User: The target is the YcgL domain-containing protein M911_01360 from Gammaproteobacteria.

Target sequence: MQCYVYRSSRRQDTYVYLPAKDDFSNIPQALLNVFGTPEFALEFVLSPDRRLAREDPSQVLANLKNQGFHLQMPPENDRPA

Starting antibody Fv, with heavy (H:) and light (L:) chains each numbered sequentially: VH: QVQLVQSGAEVKKPGSSVKVSCKASGGSINRYLISWVRQAPGQGLEWMGWIFAGIGADNYAQKFQGRVIITADESSNTAYMELNSLKSEDTAVYYCAKNLEVKRPNGLIKTTSAFDIWGQGTMVTVSS VL: DIVLTQTPLSLPVSLGDQASISCRSSQSVIDSDGDNSLHWYLQKPGQSPKLLIYKVSNRFSGVPDRFSGSGSGTDFTLKISRVEAEDLGVYFCSQMVNSSSGTFGAGTKLELK

Predicted starting complex, target first:
Amino acid sequence: MQCYVYRSSRRQDTYVYLPAKDDFSNIPQALLNVFGTPEFALEFVLSPDRRLAREDPSQVLANLKNQGFHLQMPPENDRPA
Amino acid sequence: QVQLVQSGAEVKKPGSSVKVSCKASGGSINRYLISWVRQAPGQGLEWMGWIFAGIGADNYAQKFQGRVIITADESSNTAYMELNSLKSEDTAVYYCAKNLEVKRPNGLIKTTSAFDIWGQGTMVTVSS
Amino acid sequence: DIVLTQTPLSLPVSLGDQASISCRSSQSVIDSDGDNSLHWYLQKPGQSPKLLIYKVSNRFSGVPDRFSGSGSGTDFTLKISRVEAEDLGVYFCSQMVNSSSGTFGAGTKLELK
């Protein structure tokens, strides 16, 4: 599945994945306001066996299919102190 | 200004592995799509693969699939390319390179597929 | 893979000559933004490649205006209006469209007669 990745302009290490380029219509407006203007970073083919650093690729695929986007939060929210 | 500085030249035997480093300065490696490109002596350029460390995604040219591993280490701000099962035809200069980002009039940044910053190259010689 | 065919492979010139280098792609190089993802690099002996032109016709920062790029469909051209000694070396075209692997042309050596 072709995937399009955008960096947040307001939040470090925050990304959104889309199934169609520049189609932000499925993202809640409140989330877009916090995310800021998306900056296109890359596109690639996502499959269940593709390696991602922090995200489960099967969950990303499910979110893309079911809700039309996937939000990746920065790792510091999950880092042990 | 971003700079990419690579590790020194290496001499390897057939069947062994090499791991070349590419240290970024002037910016975080997590922001960039980093490619590896090689050039055999007297030959053209050959793209090997890329990594986008921000999400940990990588991609490889089919010719190198199964033999190349591209990684990044945020703490050292360094990307790595490891090539396994070396053959004499793997003798080449290996470059890392980053994609050009273009600043639009509205101040926003867009990544392109051109390579604007290249490392100095790492000569890897494979000989028996 | 998209094959990029450069012609000529060797281009002997005198300083001050106009030079023209062709790059033909085996298929469309239009990316997901609708732009031709075709770029030009110069590699001087013992140096890394340097970006000259990106997306067919956009000069990279610091590149003299004697360099120009053009093209449409699958046919692309790099022109140098007046060759200077610093322009000698090997020119490569490249592409990296959307989801496919990047490729380079075989190179064109610009050299003195």

Model: All structures and outcomes here come from a structural model, so they are plausible predictions, unverified by measurement.

User: The first edit is N to Y at position L:98, in CDR-L3, where the asparagine only grazes target Q2 and E43. Should this design be considered a predicted downgrade from the starting one?

Model: No, essentially a lateral move, so the edit is dropped. The tyrosine finds no lasting contact with the target, and the asparagine probably had little to lose.

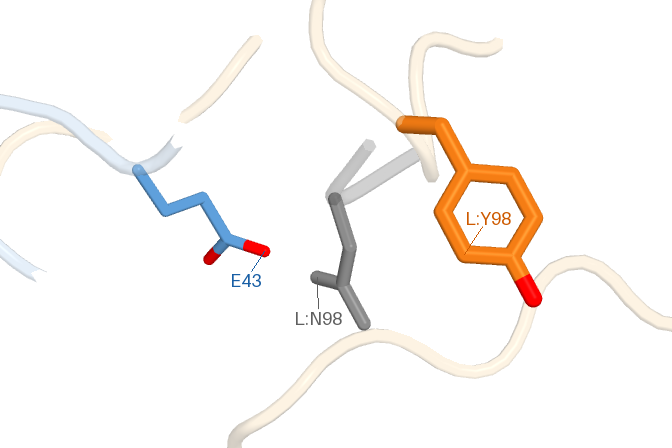
N to Y at position L:98 beside target E43, with the old side chain gray, the new one orange and target residues blue. Dashes in these pictures mark polar contacts in a single prediction; the text goes by what most predictions agree on, which may be fewer bonds.

User: Take R to I at position H:31, in CDR-H1. The arginine makes a backbone hydrogen bond to target R7, with their positive charges close together. Would this design be expected to bind less well than the best design so far?

Model: Yes, less well, and the arginine stays. The model cannot place this variant with confidence. The earlier contacts don't explain the loss, since removing a repulsion would ordinarily help.

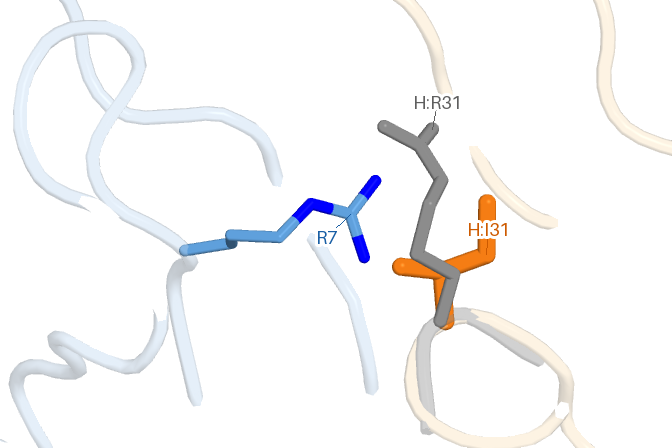
R to I at position H:31, with target R7.

User: In CDR-H2, H:G54 lightly brushes target Y15, R54 and Q72. Would G to R at position H:54 be a step backward in the predictions?

Model: Yes, predicted binding worsens sharply, and no reliable pose emerges. Arginine may be too bulky for this spot, and it would bring a positive charge near target R54.

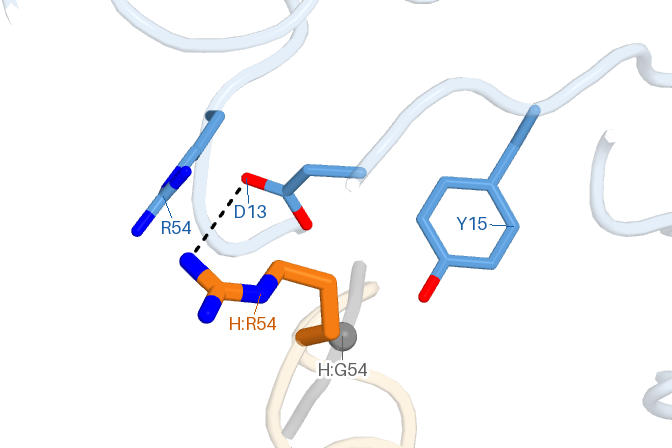
G to R at position H:54, with target D13, Y15 and R54.

User: H:L108, in CDR-H3, rests against target T37. Does L to R at position H:108 impair modelled binding?

Model: No, it improves predicted binding, and this becomes the best design so far. The arginine keeps the contact with target T37, adds one with F24 and forms a salt bridge with D22. Its long stem can likely pack much as leucine does while its charged tip reaches the acid.

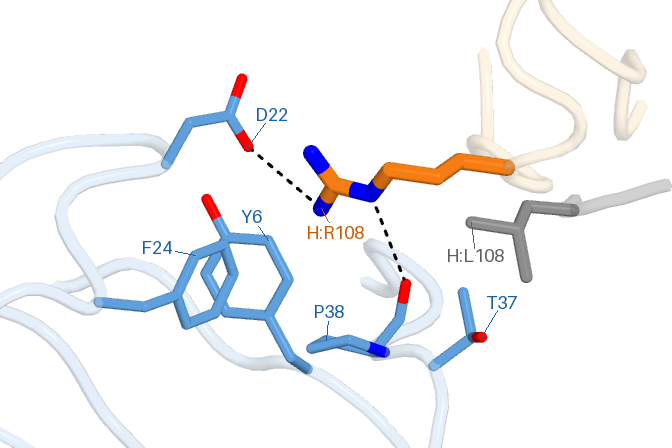
L to R at position H:108, superimposed near target Y6, D22, F24, T37 and P38.

User: H:I55, in CDR-H2, nestles among target V5, Y15, Y17 and F44, and its backbone hydrogen-bonds to that of A53. Should I to E at position H:55 bind worse, by prediction, than the best design so far?

Model: Yes, far worse, so the isoleucine is kept. The model finds no convincing arrangement for the complex. Burying a carboxylate in this hydrophobic, largely aromatic pocket would probably cost its hydration and give little back.

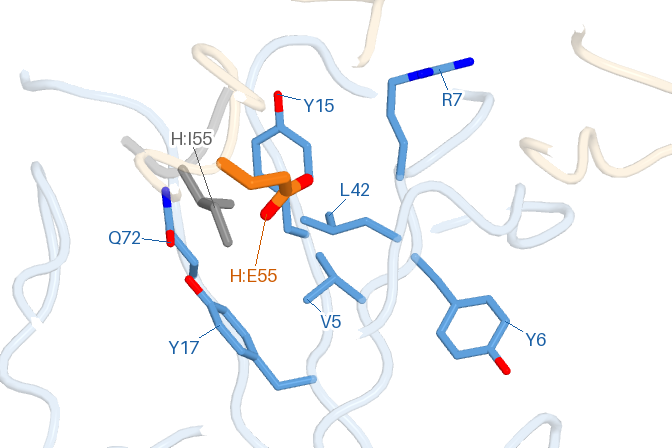
I to E at position H:55, superimposed near target V5, Y6, R7, Y15, Y17, L42 and Q72.

User: Nearby, H:A57 touches target F44. Should A to T at position H:57 count as a predicted downgrade?

Model: No, an upgrade, and it is carried forward alongside H:R108. The threonine hydrogen-bonds to target R50 and to the backbone of R51. A small side chain with a hydroxyl seems to suit this boundary between an aromatic surface and a polar loop.

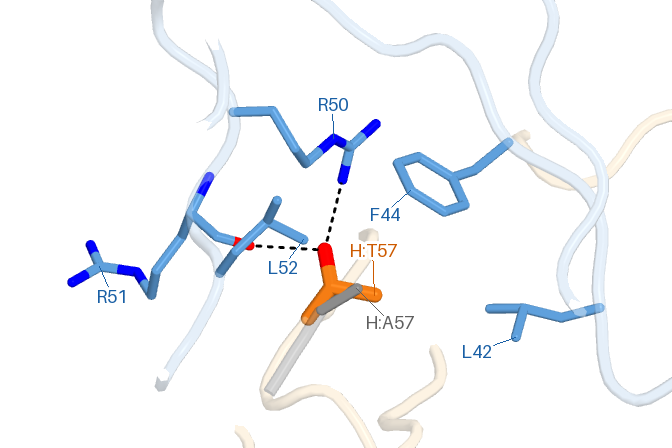
A to T at position H:57, with target L42, F44, R50, R51 and L52.

User: In CDR-H3, H:K110 forms a salt bridge with target D22, leans on F40 and lies near the like charge of K21. With K to S at position H:110, would predicted binding be weaker than for the best design so far?

Model: No, it is predicted to bind better, and the serine is kept too. It only skims target F40, so the benefit may lie in removing the repulsion with K21. The lost salt bridge is perhaps affordable because H:R108 can already pair with target D22.

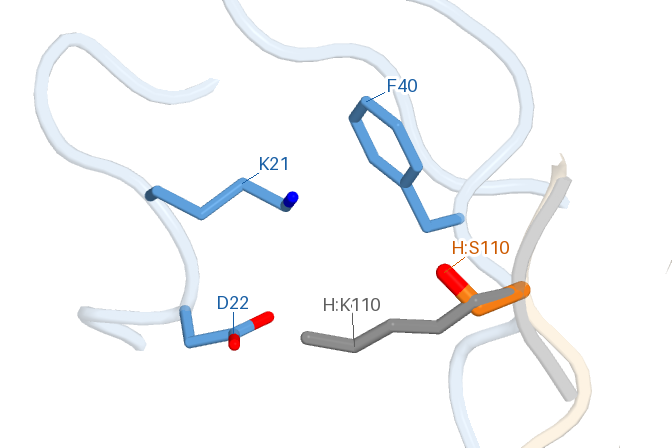
K to S at position H:110, with target K21, D22 and F40.

User: H:T57 now lies against target F44 as well as bonding to R50 and the R51 backbone. Would T to G at position H:57 be a step backward in the model?

Model: Yes, predicted binding worsens greatly, and the threonine stays. Glycine makes only faint contact with target R51 and L52. H:I55 also loses target Y17, and a new salt bridge from H:R104 to target D22 does not compensate. Losing the side chain likely loosens the loop along with its contacts.

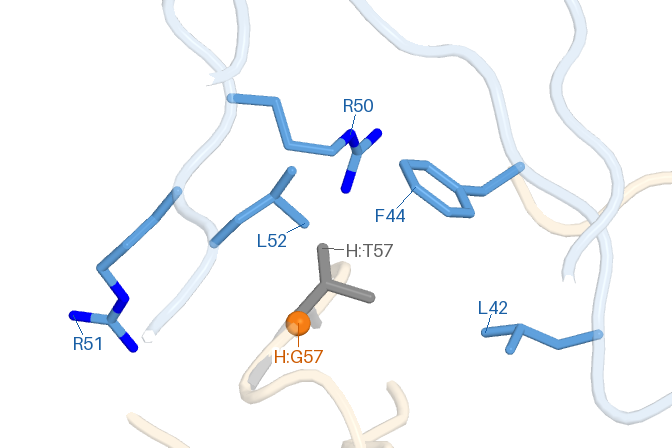
T to G at position H:57, with target L42, F44, R50, R51 and L52.

User: Its neighbor H:G56 just brushes target R51, L52 and A53. Does G to E at position H:56 impair predicted binding?

Model: Yes, modelled binding is impaired, so the glycine remains. The glutamate makes a backbone hydrogen bond to target R51 and touches A53, but forms no salt bridge. These added contacts don't explain the decline; the loop may need glycine's backbone freedom.

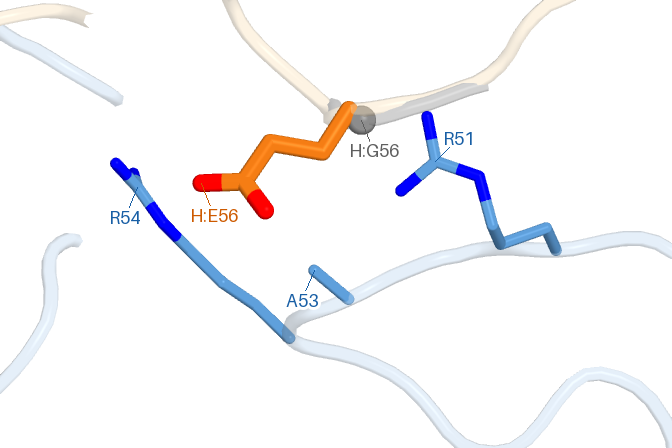
G to E at position H:56, with target R51, A53 and R54.

User: H:F52, also in CDR-H2, sits against target Y15, A41 and L42. Should V in its place, the edit F to V at position H:52, be expected to bind worse than the best design so far?

Model: Yes, far worse, and the edit is discarded. Valine reaches only target L42. Although L:S99 gains target E43, H:W50 loses target F44, H:R108 loses T37 and H:T111 loses its packing against F40. The ring appears both to fill a hydrophobic space and to help seat the surrounding loops.

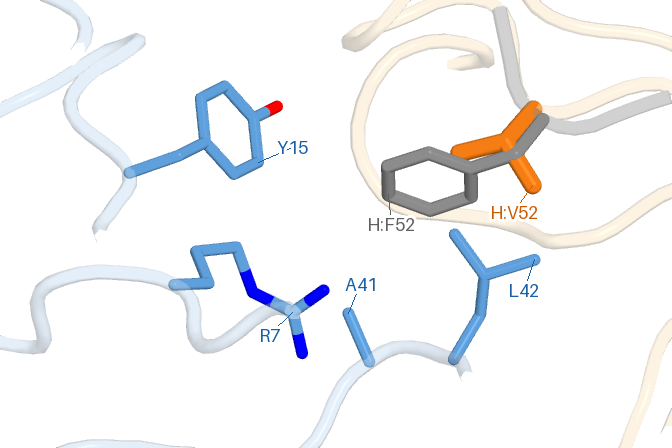
F to V at position H:52, with target R7, Y15, A41 and L42.

User: In CDR-H3, H:I109 contacts target E39 and shares a backbone hydrogen bond with F40. Is I to P at position H:109 a predicted downgrade?

Model: No, essentially a lateral move, and it is not adopted. Proline still touches target E39 but, having no amide hydrogen, loses the backbone bond. Meanwhile H:N106 meets target T37, and H:R104 pairs with target D22 while approaching the like charge of K21. These shifts may offset the loss.

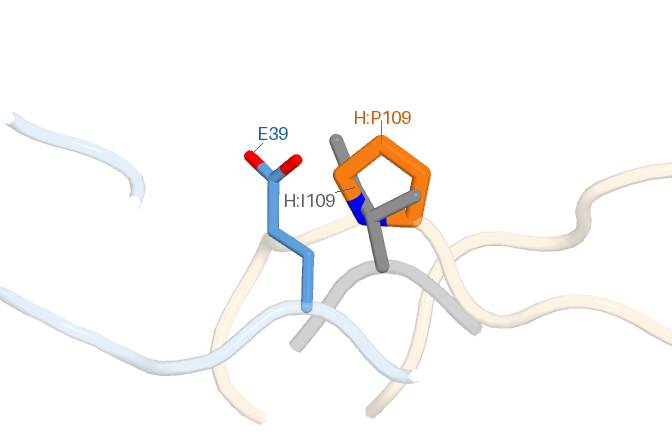
I to P at position H:109, with target E39.

User: H:D58, in CDR-H2, has a backbone hydrogen bond to target R50 and a salt bridge with R51. Would D to S at position H:58 be expected to bind less well?

Model: No, about as well, and the best design so far is unchanged. Serine keeps the backbone bond but loses the salt bridge, while L:S99 picks up target E43. That charge pair seems to contribute little, perhaps because water screens it.

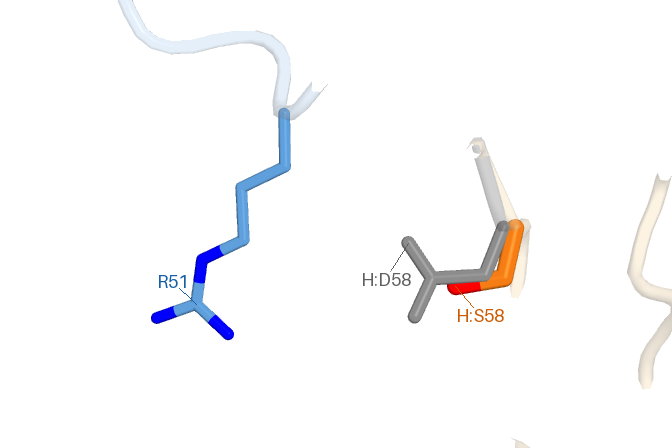
D to S at position H:58, with target R51.

User: H:G54 now has just glancing contact with target Y15 and Q72. Would G to V at position H:54 be a step backward for predicted binding?

Model: Yes, it worsens greatly in the model, so the glycine stays. Valine settles against target Y15, and L:N98 and L:S99 reach target E43, but H:T111 loses its hydrogen bond to the backbone of target A41. Since arginine also fares badly, the likely problem goes beyond charge, to limited room or a backbone shape that favors glycine.

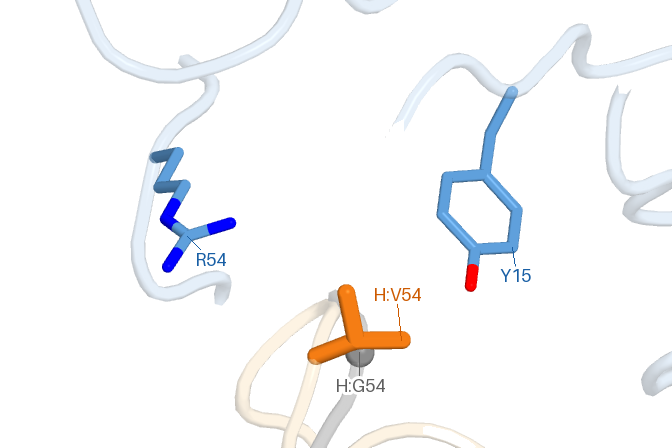
G to V at position H:54, with target Y15 and R54.

User: Consider T to F at position H:57, where the threonine touches target F44 and bonds to R50 and the R51 backbone. Does this impair modelled binding?

Model: Yes, predicted binding is severely impaired, and the threonine is retained. The ring lies against target F44, R50 and L52, but both hydrogen bonds disappear. H:D58 switches its salt bridge from target R51 to R50, and H:I55 gains target L42. Together with alanine and glycine, this suggests the site favors modest size plus hydrogen bonding.

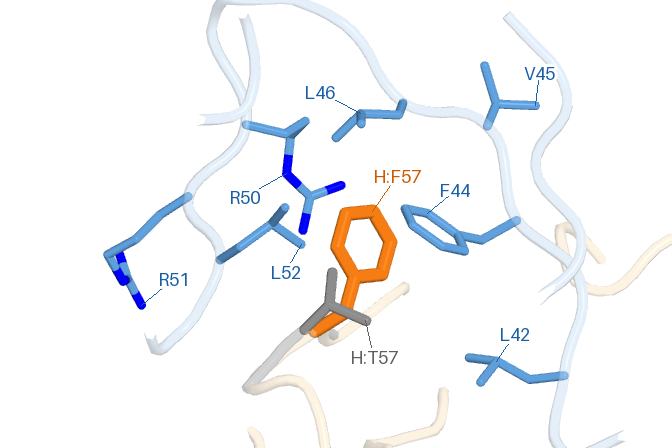
T to F at position H:57, with target L42, F44, V45, L46, R50, R51 and L52.

User: In CDR-L3, L:S99 touches target F44. Should S to W at position L:99 be expected to bind worse than the best design so far?

Model: No, about the same, so the serine stays. Tryptophan spreads over target F40, L42 and E43 instead of F44, and L:S32 gains target Y4. There is apparently room for bulk here, but the extra contact brings no predicted benefit.

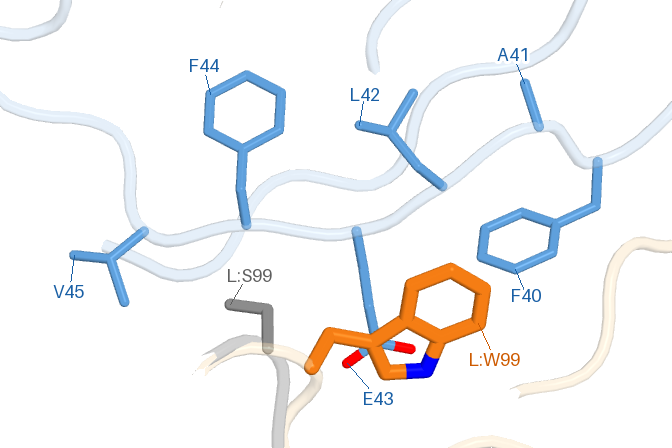
S to W at position L:99, with target F40, A41, L42, E43, F44 and V45.

User: H:W50, in CDR-H2, covers target L42 and F44. Should W to L at position H:50 be considered a predicted downgrade?

Model: Yes, a large one, and it is dropped. Leucine holds no stable contact with the target, and H:T57 loses its hydrogen bond to target R50. A new backbone bond from H:G54 to target R54 and a salt bridge from H:R104 to target D22 fail to compensate. Leucine is hydrophobic but probably too short to replace the broad indole.

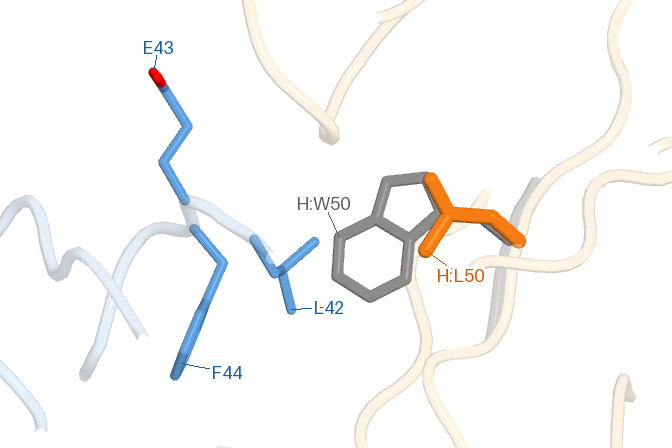
W to L at position H:50, with target L42, E43 and F44.

User: Which design is best overall?

Model: It is the one combining L to R at position H:108, A to T at position H:57 and K to S at position H:110. It is predicted to bind far better than the start, with a confidently modelled interface.

Its sequence is: VH: QVQLVQSGAEVKKPGSSVKVSCKASGGSINRYLISWVRQAPGQGLEWMGWIFAGIGTDNYAQKFQGRVIITADESSNTAYMELNSLKSEDTAVYYCAKNLEVKRPNGRISTTSAFDIWGQGTMVTVSS VL: DIVLTQTPLSLPVSLGDQASISCRSSQSVIDSDGDNSLHWYLQKPGQSPKLLIYKVSNRFSGVPDRFSGSGSGTDFTLKISRVEAEDLGVYFCSQMVNSSSGTFGAGTKLELK

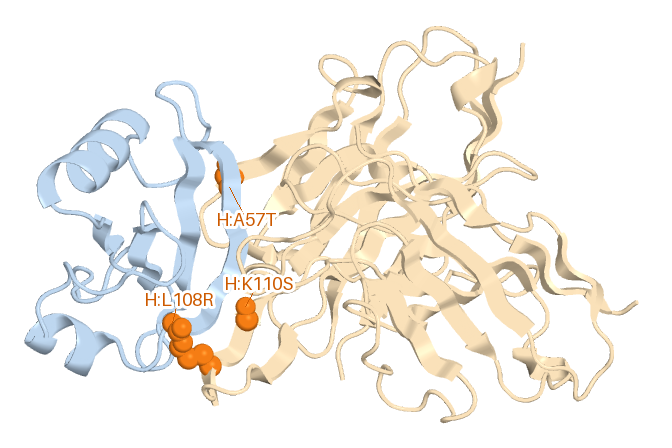
The whole final complex, with the target pale blue, the binder pale orange and side chains that differ from the start as orange spheres.

User: What does this target want from a binder?

Model: The predictions favor a hydrophobic core from CDR-H2, with large aromatics at H:50 and H:52 over target L42, F44 and Y15, and isoleucine at H:55 among target V5, Y15, Y17 and F44. They favor glycine at H:54 and H:56, and a small hydrogen-bonding residue at H:57 facing target R50 and R51.

Around that core, they favor arginine at H:108 for target D22, a small neutral residue at H:110 near target K21, and keeping H:R31, which in the final model also pairs with target E39. H:E101 with target R7, H:T111 with target F40 and A41, and L:S32 and L:D33 with target K21 also contribute contacts, though no edit tests them. H:58, H:109, L:98 and L:99 each tolerate the one substitution tried.

The predictions argue against shrinking the core aromatics, burying charge at H:55, replacing the two glycines, or making H:57 either bare or bulky.